The binder covers a surface of helices, loops and strands on a bacterial protein of the antibiotic biosynthesis monooxygenase family, where aromatic and aliphatic side chains mix with several acidic ones. The binder is a nanobody of 121 residues, numbered sequentially rather than by an antibody scheme. All structures and outcomes here are computed: they are plausible, but no experiment has checked them.

Target: MSDKKLTFEETLTWMKTTDYSGAIGVTARFRVADEYVDEFVALLKDYSPYVLEEEGCLDYSFHRDWQNPNDFWLTEKWASPTILLQHLGPNARKGTKYEGSIPLDKFAAMNIFPDPAAIYKVGL

Starting binder: QVQLVESGGGLVQAGDSLRLSCAASGLTSGINLLGWFRQAPGREREFVASISWSDGRTYGTDSVKGRFAISRDNAKNTMYLQMNSLKPEDTAVYYCAAINMPSLYFAKYYWGQGTQVTVSS

This is the structural model for those sequences.
């Protein structure tokens, strides 16, 4: 079986060009170095409410893996591909301390082996 | 094109010091971190230390706390890992990495070829 995943750029292109207008789900996994777990959790607890206030955000939550205490799962649901593009854009959360992005250099330092996110249509 | 070349590995005795170097070229905009990872036989590759590209802030894992220090020389595009008080459990291939993480959904890692560090008791 081939486990083919779109690049980030291919995913952006699909979202910009698709005629699909229904809900989009996202699942990602992060593995966090032992010494940064508390800081990672604090960052996510502070950040997530800002994401949940975004127009068209239907779900945004982080979960701890039951077997690997350093693994965290992010699950998201968005009303449409257009809405997800707005979340990823530079004007997301405008006027807040998280305008445009979480502090990605800090996040990258805490996350050892990020898998690419899975992005999918919601509902079968 | 990003290229990373490690040097400075070798065979040493417990308690010795080594300094690893990573010569970087082709670094483009969007690189968030430079870092060191290591992989011992039969184990997963693990994070050792990193330095933020934008502000020079450093991060390191608990297992090397107080013994390893990461630094960079921007004029030479070179990153260093100073390893002091080496232990046999530090034996591994050490990889230099550059990390581009444009969003929470994706990180691209550029890896060097690795340099062997062997610490005998």
């Amino acid at each position: 079986m081939s486990d083919k995943k779109l690049t980030f750029e291919e995913t952006l292109t699909w979202m910009k060009t698709t005629d699909y207008s229904g809900a989009i789900g996202v699942t990602a996994r992060f593995r966090v170095a032992d010494e940064y777990v508390d800081e990672f959790v604090a960052l996510l607890k502070d950040y997530s409410p800002y994401v949940l206030e975004e127009e068209g955000c239907l779900d945004y939550s982080f979960h701890r893996d039951w077997q690997n205490p350093n693994d965290f799962w992010l699950t998201e649901k968005w009303a449409s591909p257009t809405i997800l593009l707005q979340h990823l854009g530079p004007n997301a959360r405008k006027g807040t301390k998280y305008e445009g992005s979480i502090p990605l250099d800090k996040f990258a330092a805490m996350n050892i082996f990020p898998d690419p996110a899975a992005i999918y249509k919601v509902g079968l | 094109q990003v290229q990373l070349v490690e040097s400075g590995g070798g065979l040493v005795q417990a308690g010795d010091s080594l300094r690893l170097s990573c010569a970087a070229s082709g670094l483009t905009s969007g690189i968030n971190l430079l870092g060191w990872f290591r992989q011992a036989p039969g184990r997963e590759r693990e994070f050792v230390a990193s330095i933020s590209w934008s502000d020079g802030r450093t991060y390191g894992t608990d297992s090397v706390k107080g013994r390893f220090a990461i630094s960079r020389d921007n004029a030479k595009n070179t990153m260093y890992l100073q390893m002091n008080s080496l232990k046999p459990e530090d034996t591994a291939v050490y990889y230099c990495a550059a990390i581009n993480m444009p969003s929470l959904y994706f990180a691209k890692y550029y890896w060097g070829q690795g340099t062997q560090v062997t610490v005998s008791s």

Each design makes replacements in the working design, initially the starting binder, and is compared with it. Replacements are carried forward only if the prediction improves.

## Design 1: Leu33Ile + Tyr105His

Binder Leu33, in CDR1, rests on target Ala108 and Ala109. Tyr105, in CDR3, lies among target Val26, Leu84, Leu88 and Ile119, hydrogen bonding to Glu76 and, backbone to backbone, Ala117. The predicted consequence is weaker binding. No reliable pose emerges; histidine may be too short and polar to fill tyrosine's pocket.

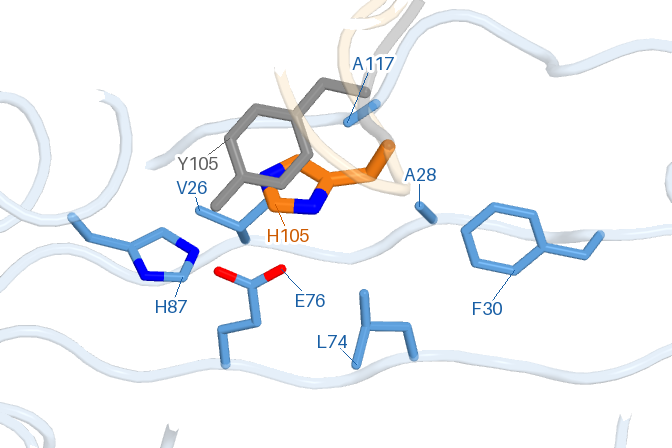
Tyr105His near target Val26, Glu76 and Ala117, with the old side chain gray, the new one orange and target residues blue. In every panel, a dashed line is a polar contact in that particular model; only those that persist from model to model count as bonds in the text.

## Design 2: Ser50Lys + Tyr59His

In CDR2, Ser50 grazes target Ala109, while Tyr59 lies against target Tyr36 and Ala109. This variant gives a predicted affinity gain and becomes the working design. Lys50 hydrogen bonds to the backbone of target Ala108 and Asn111, and His59 settles against Ala33 and Ile112. Binder Arg57 gains contact with target Tyr36, although binder Glu44 loses its salt bridge to Arg31. Either replacement could account for the gain.

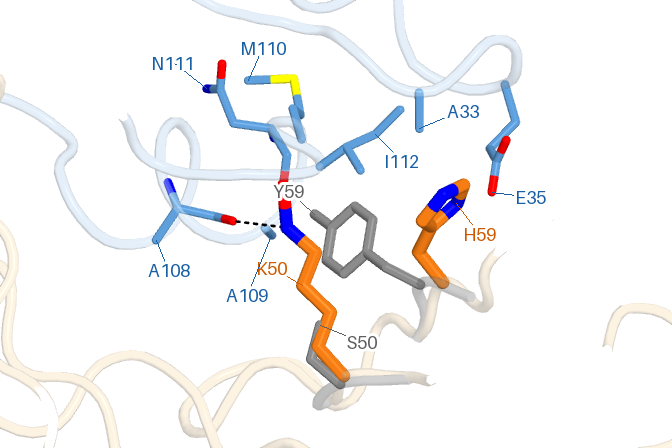
Ser50Lys + Tyr59His near target Ala33, Ala108, Asn111 and Ile112, with the old binder laid onto the new pose.

## Design 3: Ser54Lys + His59Trp

Ser54, in CDR2, touches target Asp105, and His59 touches target Ala33 and Ile112. With these replacements in place, predicted binding falls. Lys54 adds a salt bridge to Asp105 and Trp59 keeps histidine's partners, so the contacts leave the loss unexplained.

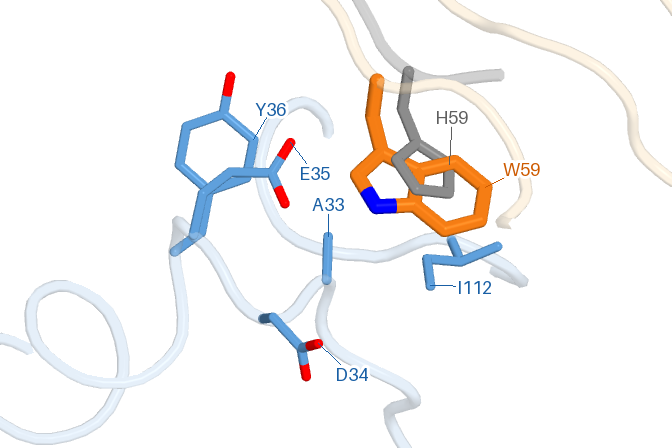
His59Trp beside target Ala33, Tyr36 and Ile112.

## Design 4: Ser103Val + Phe106Gln

Both CDR3 residues touch target Phe8, and Phe106 also covers Thr7, Thr11 and Ile119. The pair is of interest because it impairs modelled binding. Val103 adds target Leu88, but Gln106 keeps only Phe8, and binder Tyr105 loses its hydrogen bond to Glu76. A flexible amide probably covers this patch less well than a ring.

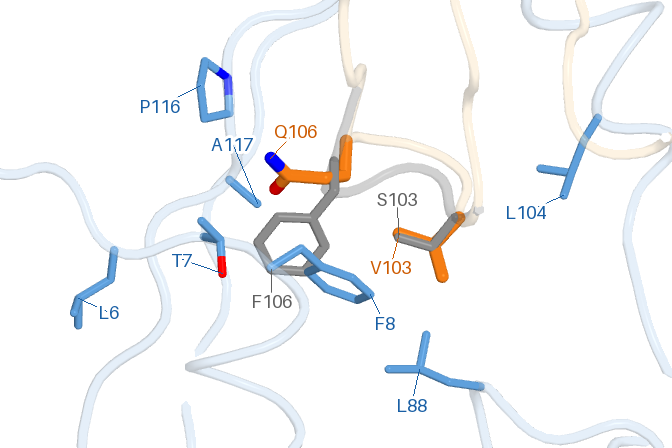
Ser103Val + Phe106Gln near target Thr7, Phe8 and Leu88.

## Design 5: Arg57Glu + Phe106His

Arg57, in CDR2, lies on target Tyr36 and Ala109 and forms a salt bridge with Glu39; Phe106 covers the target's Phe8 patch. So changed, the binder is predicted to underperform the working design by a wide margin. Its placement is uncertain. Glutamate may be repelled by Glu39, and histidine offers less hydrophobic surface.

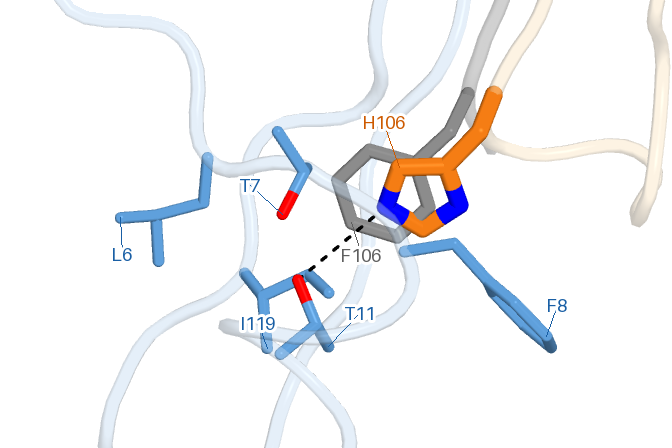
Phe106His near target Thr7, Phe8, Thr11 and Ile119.

## Design 6: Ser54Thr + Arg57Lys

Ser54 touches target Asp105, while Arg57 meets target Tyr36, Glu39 and Ala109. The computed result is poorer binding. Thr54 hydrogen bonds to Asp105, but binder Asn32 stops doing so, and Lys57 merely brushes Tyr36, with no salt bridge. Positive charge alone seems a poor substitute for arginine's reach and flat guanidinium group.

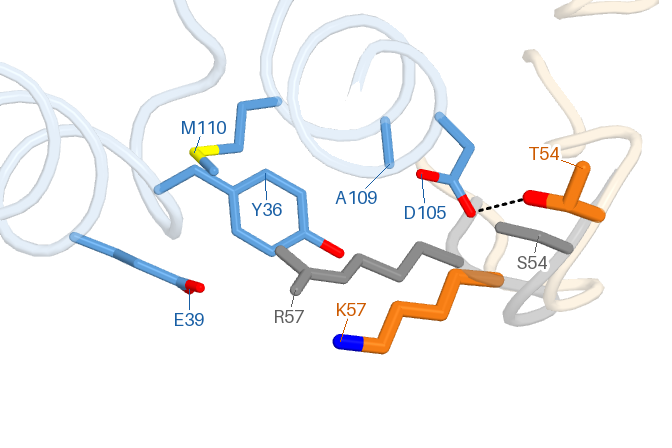
Ser54Thr + Arg57Lys near target Tyr36, Glu39 and Asp105.

## Design 7: Thr58Leu + Tyr109Gly

Thr58, in CDR2, lightly touches target Glu35 and Tyr36, and Tyr109, in CDR3, grazes target Pro114. This variant shows a predicted affinity loss. Leu58 makes a backbone hydrogen bond to Tyr36, while Gly109 has no stable contact. Little is lost at the interface, so the cost may lie in glycine loosening CDR3.

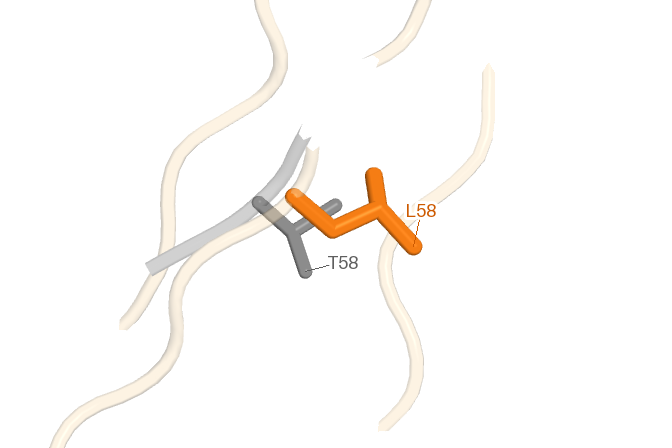
Thr58Leu, with no target residue close enough to draw.

## Design 8: Arg57Asn + Pro102Leu

Arg57 holds its salt bridge to target Glu39, and Pro102, in CDR3, rests on target Phe8. With both replaced, expected binding falls sharply. Leu102 still touches Phe8, but Asn57 has no lasting partner and the pose shifts, separating binder Phe47 from target Ile112. Losing both the salt bridge and proline's rigidity may let the binder slide.

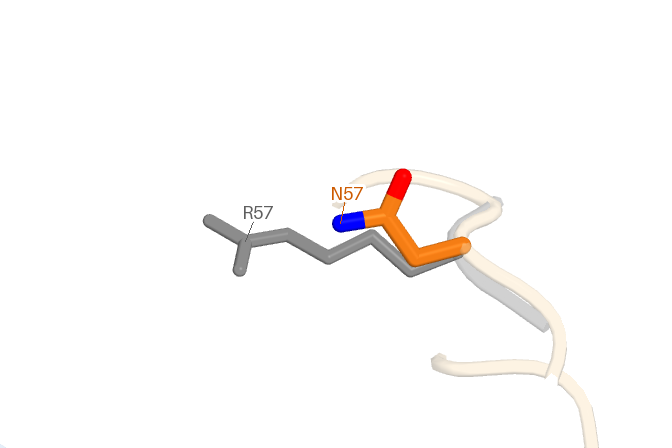
Arg57Asn, with the old binder laid onto the new pose and no target residue close enough to draw.

## Design 9: Asp55Asn + Thr58Val

In CDR2, Asp55 just reaches target Ala109, and Thr58 brushes target Glu35 and Tyr36. These conservative replacements merit attention because they greatly impair predicted binding. Both new residues remain marginal contacts, and binder Asn32 loses its hydrogen bond to target Asp105. That hardly explains so large a drop; the original polar groups may support the loop's shape.

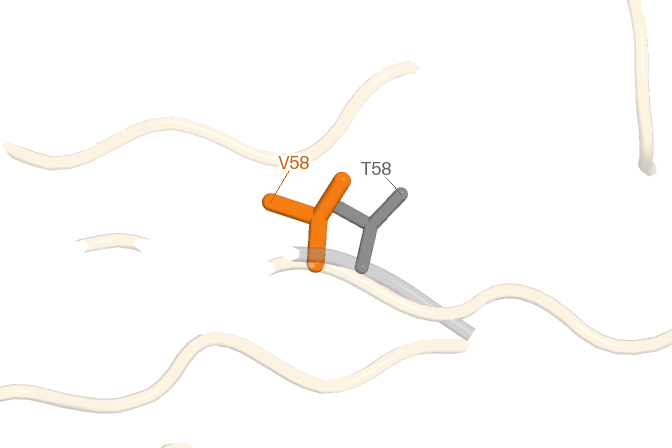
Thr58Val, with no target residue near enough to be shown.

## Design 10: Leu33Phe + Leu104Trp

Leu33 touches target Ala108. Binder Leu104, in CDR3, sits in a pocket of target Phe30, Ile102, Leu104 and Phe107. With these replacements, the binder underperforms the working design in the model. Phe33 adds target Ala109, while Trp104 reaches Tyr47 and Phe62 but gives up Ile102 and Phe107. Binder Arg57 also nears the like-charged target Lys106. The larger rings may disturb the fit.

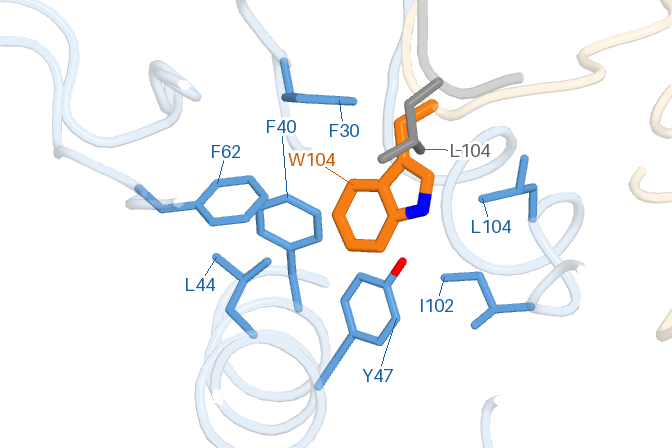
Leu104Trp among target Phe30, Tyr47, Phe62 and Leu104.

## Design 11: His59Asn + Phe106Thr

His59 lies against target Ala33 and Ile112, and Phe106 spans target Thr7, Phe8, Thr11 and Ile119. Here the calculation reports weaker binding. Asn59 trades Ile112 for a hydrogen bond to the backbone of target Ala109, and Thr106 retains only Phe8. One new hydrogen bond probably cannot repay the packing of two rings.

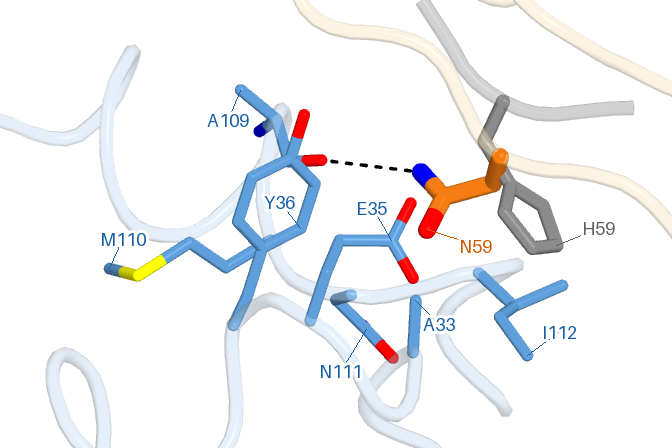
His59Asn near target Ala33, Ala109 and Ile112.

## Design 12: Arg57Tyr + Ser103Asp

Arg57 pairs with target Glu39 beside Tyr36, and Ser103 touches target Phe8. This variant brings a large predicted affinity loss. The model finds no dependable pose. Tyrosine cannot form the salt bridge, and aspartate would put a charge against a hydrophobic surface, so either may be responsible.

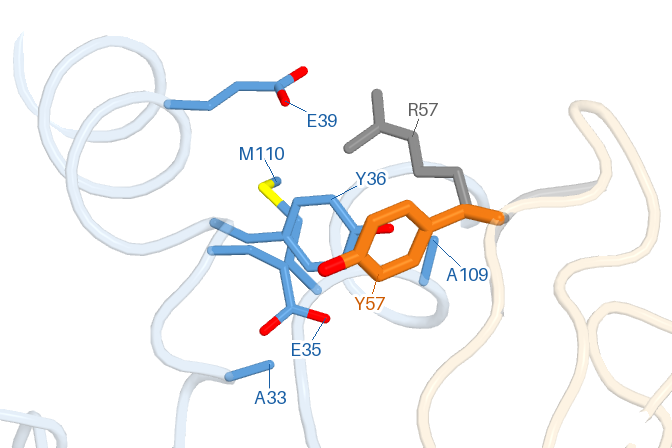
Arg57Tyr near target Tyr36, Glu39 and Ala109, with the variant laid onto the earlier design's pose.

## Design 13: Lys50Val + Ser103Phe

Lys50 hydrogen bonds to the backbone of target Ala108 and Asn111, and Ser103 sits against target Phe8. With these replacements in place, predicted binding drops steeply. The binder cannot be placed with confidence. Valine's side chain offers no hydrogen bond, and phenylalanine may crowd the space that serine occupies.

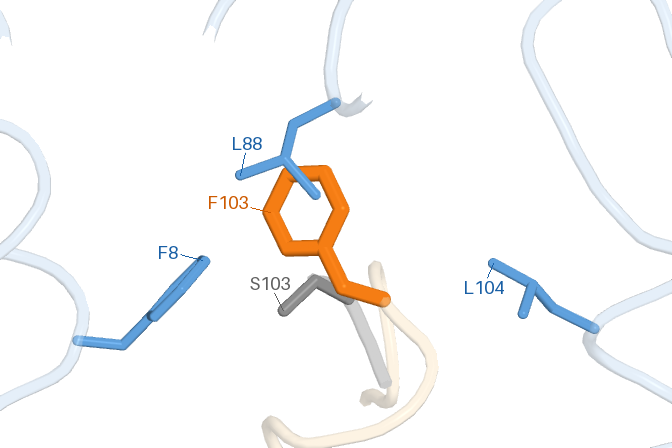
Ser103Phe near target Phe8, Leu88 and Leu104.

## Design 14: Leu104Tyr + Phe106Leu

Binder Leu104 occupies the pocket by target Phe30 and Phe107, and Phe106 covers the target's Phe8 patch. The pair is notable for severely impairing computed binding. Tyr104 reaches target Tyr47 and Leu74 and hydrogen bonds to Tyr60, while Leu106 keeps Phe8 and Thr11. Binder Lys108 gains a salt bridge to Glu9, but Ser103 leaves Phe8 and Tyr105 leaves Leu88. The added contacts seem to come at the expense of CDR3's seating.

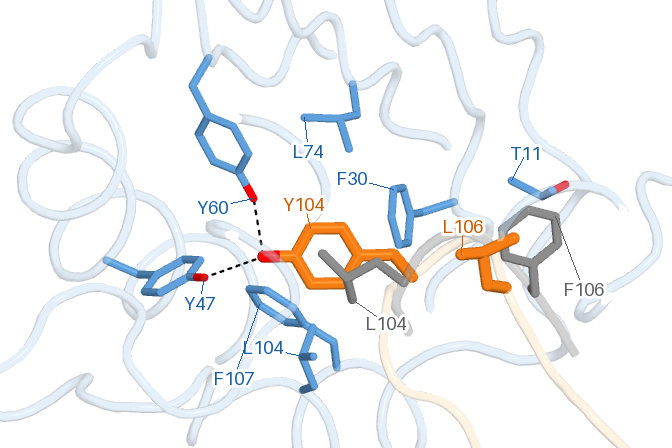
Leu104Tyr + Phe106Leu near target Thr11, Phe30, Tyr47 and Tyr60.

## Design 15: Lys50Ser + Phe106Tyr

Lys50 bonds to the backbone of target Ala108 and Asn111, and Phe106 touches target Thr7, Phe8, Thr11 and Ile119. With these replacements, the binder is predicted to far outperform the working design, and takes its place.

The restored Ser50 hydrogen bonds to target Asn111, and Tyr106 lies against Phe8 and Pro116. Binder Leu33 gains target Asn111 and Phe113, and Arg57 bonds to the Ala109 backbone, while the Asn32 and Ser54 contacts with target Asp105 disappear. Serine may let the binder settle closer to the Asn111 loop while tyrosine preserves aromatic packing, but their contributions cannot be separated.

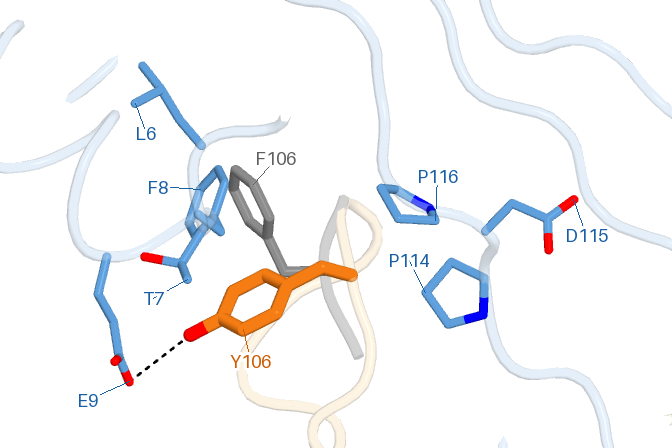
Phe106Tyr near target Phe8, Glu9 and Pro116.

## Design 16: Ser54Gly + Tyr106Trp

Ser54 now only skims target Ala109, and Tyr106 rests on target Phe8 and Pro116. The prediction is that binding holds about level, so the working design stays. Gly54 has no persistent contact and Trp106 keeps both partners, although binder Leu104 loses target Ile102. A large aromatic face at 106 appears to matter more than the hydroxyl.

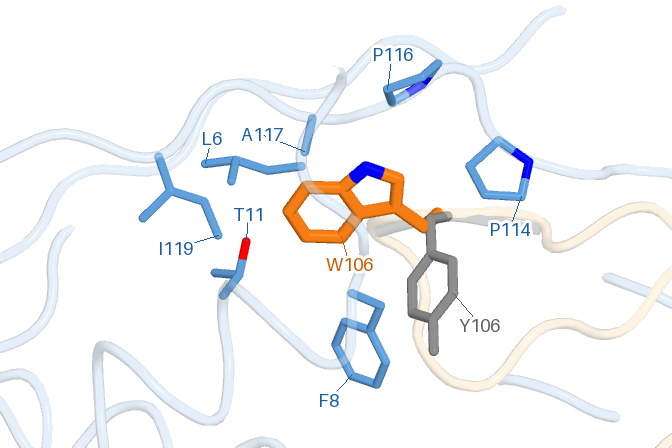
Tyr106Trp beside target Phe8, Pro114 and Pro116.

## Design 17: Leu104Ile + Tyr106Pro

Binder Leu104 contacts target Phe30, Ile102, Leu104 and Phe107, and Tyr106 contacts target Phe8 and Pro116. This variant gives a predicted affinity loss. Ile104 keeps only Phe30 and Phe107, Pro106 moves to Pro114 and Asp115, and binder Ser50 loses its hydrogen bond to target Asn111. Isoleucine's early branch probably fills the pocket less well, and proline leaves Phe8 without an aromatic partner.

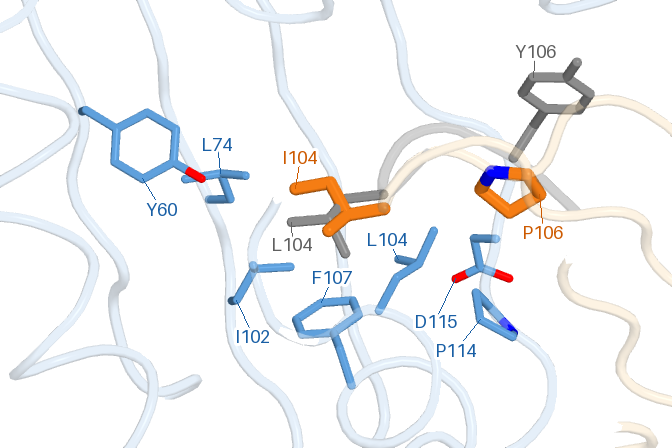
Leu104Ile + Tyr106Pro near target Phe107, Pro114 and Asp115.

## What this target wants

The best overall is design 15, which differs from the start only by Tyr59His + Phe106Tyr. It is predicted to bind far better than the starting binder, with a confidently modelled interface.

Final binder: QVQLVESGGGLVQAGDSLRLSCAASGLTSGINLLGWFRQAPGREREFVASISWSDGRTHGTDSVKGRFAISRDNAKNTMYLQMNSLKPEDTAVYYCAAINMPSLYYAKYYWGQGTQVTVSS

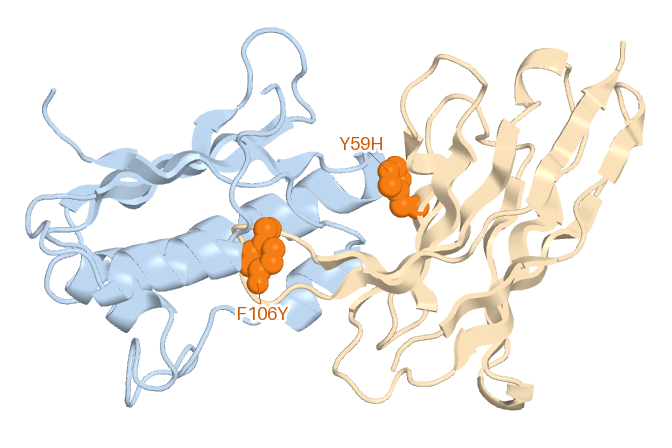
The whole final complex, with the target pale blue, the binder pale orange and the side chains that differ from the start as orange spheres.

Every replacement was tested in a pair, so single-position preferences are inferences. In CDR3, the predictions favor a small, neutral serine at 103, leucine at 104 in the target's Phe30 pocket, tyrosine at 105 bonding to target Glu76, and tyrosine or tryptophan at 106 against target Phe8 and Pro116.

In CDR2, they favor arginine at 57 for target Tyr36 and Glu39, histidine at 59 beside target Ala33, and, alongside Tyr106, serine at 50 bonding to target Asn111. Binder Leu33 and Met101 add hydrophobic packing around target Ala108 and Phe113.

The predictions argue against aromatic bulk at 104, smaller or non-aromatic residues at 106, and giving up Arg57, even for lysine. Lightly contacting residues such as binder Asp55 and Thr58 also deserve caution, and an extra salt bridge or hydrogen bond does not by itself secure better predicted binding.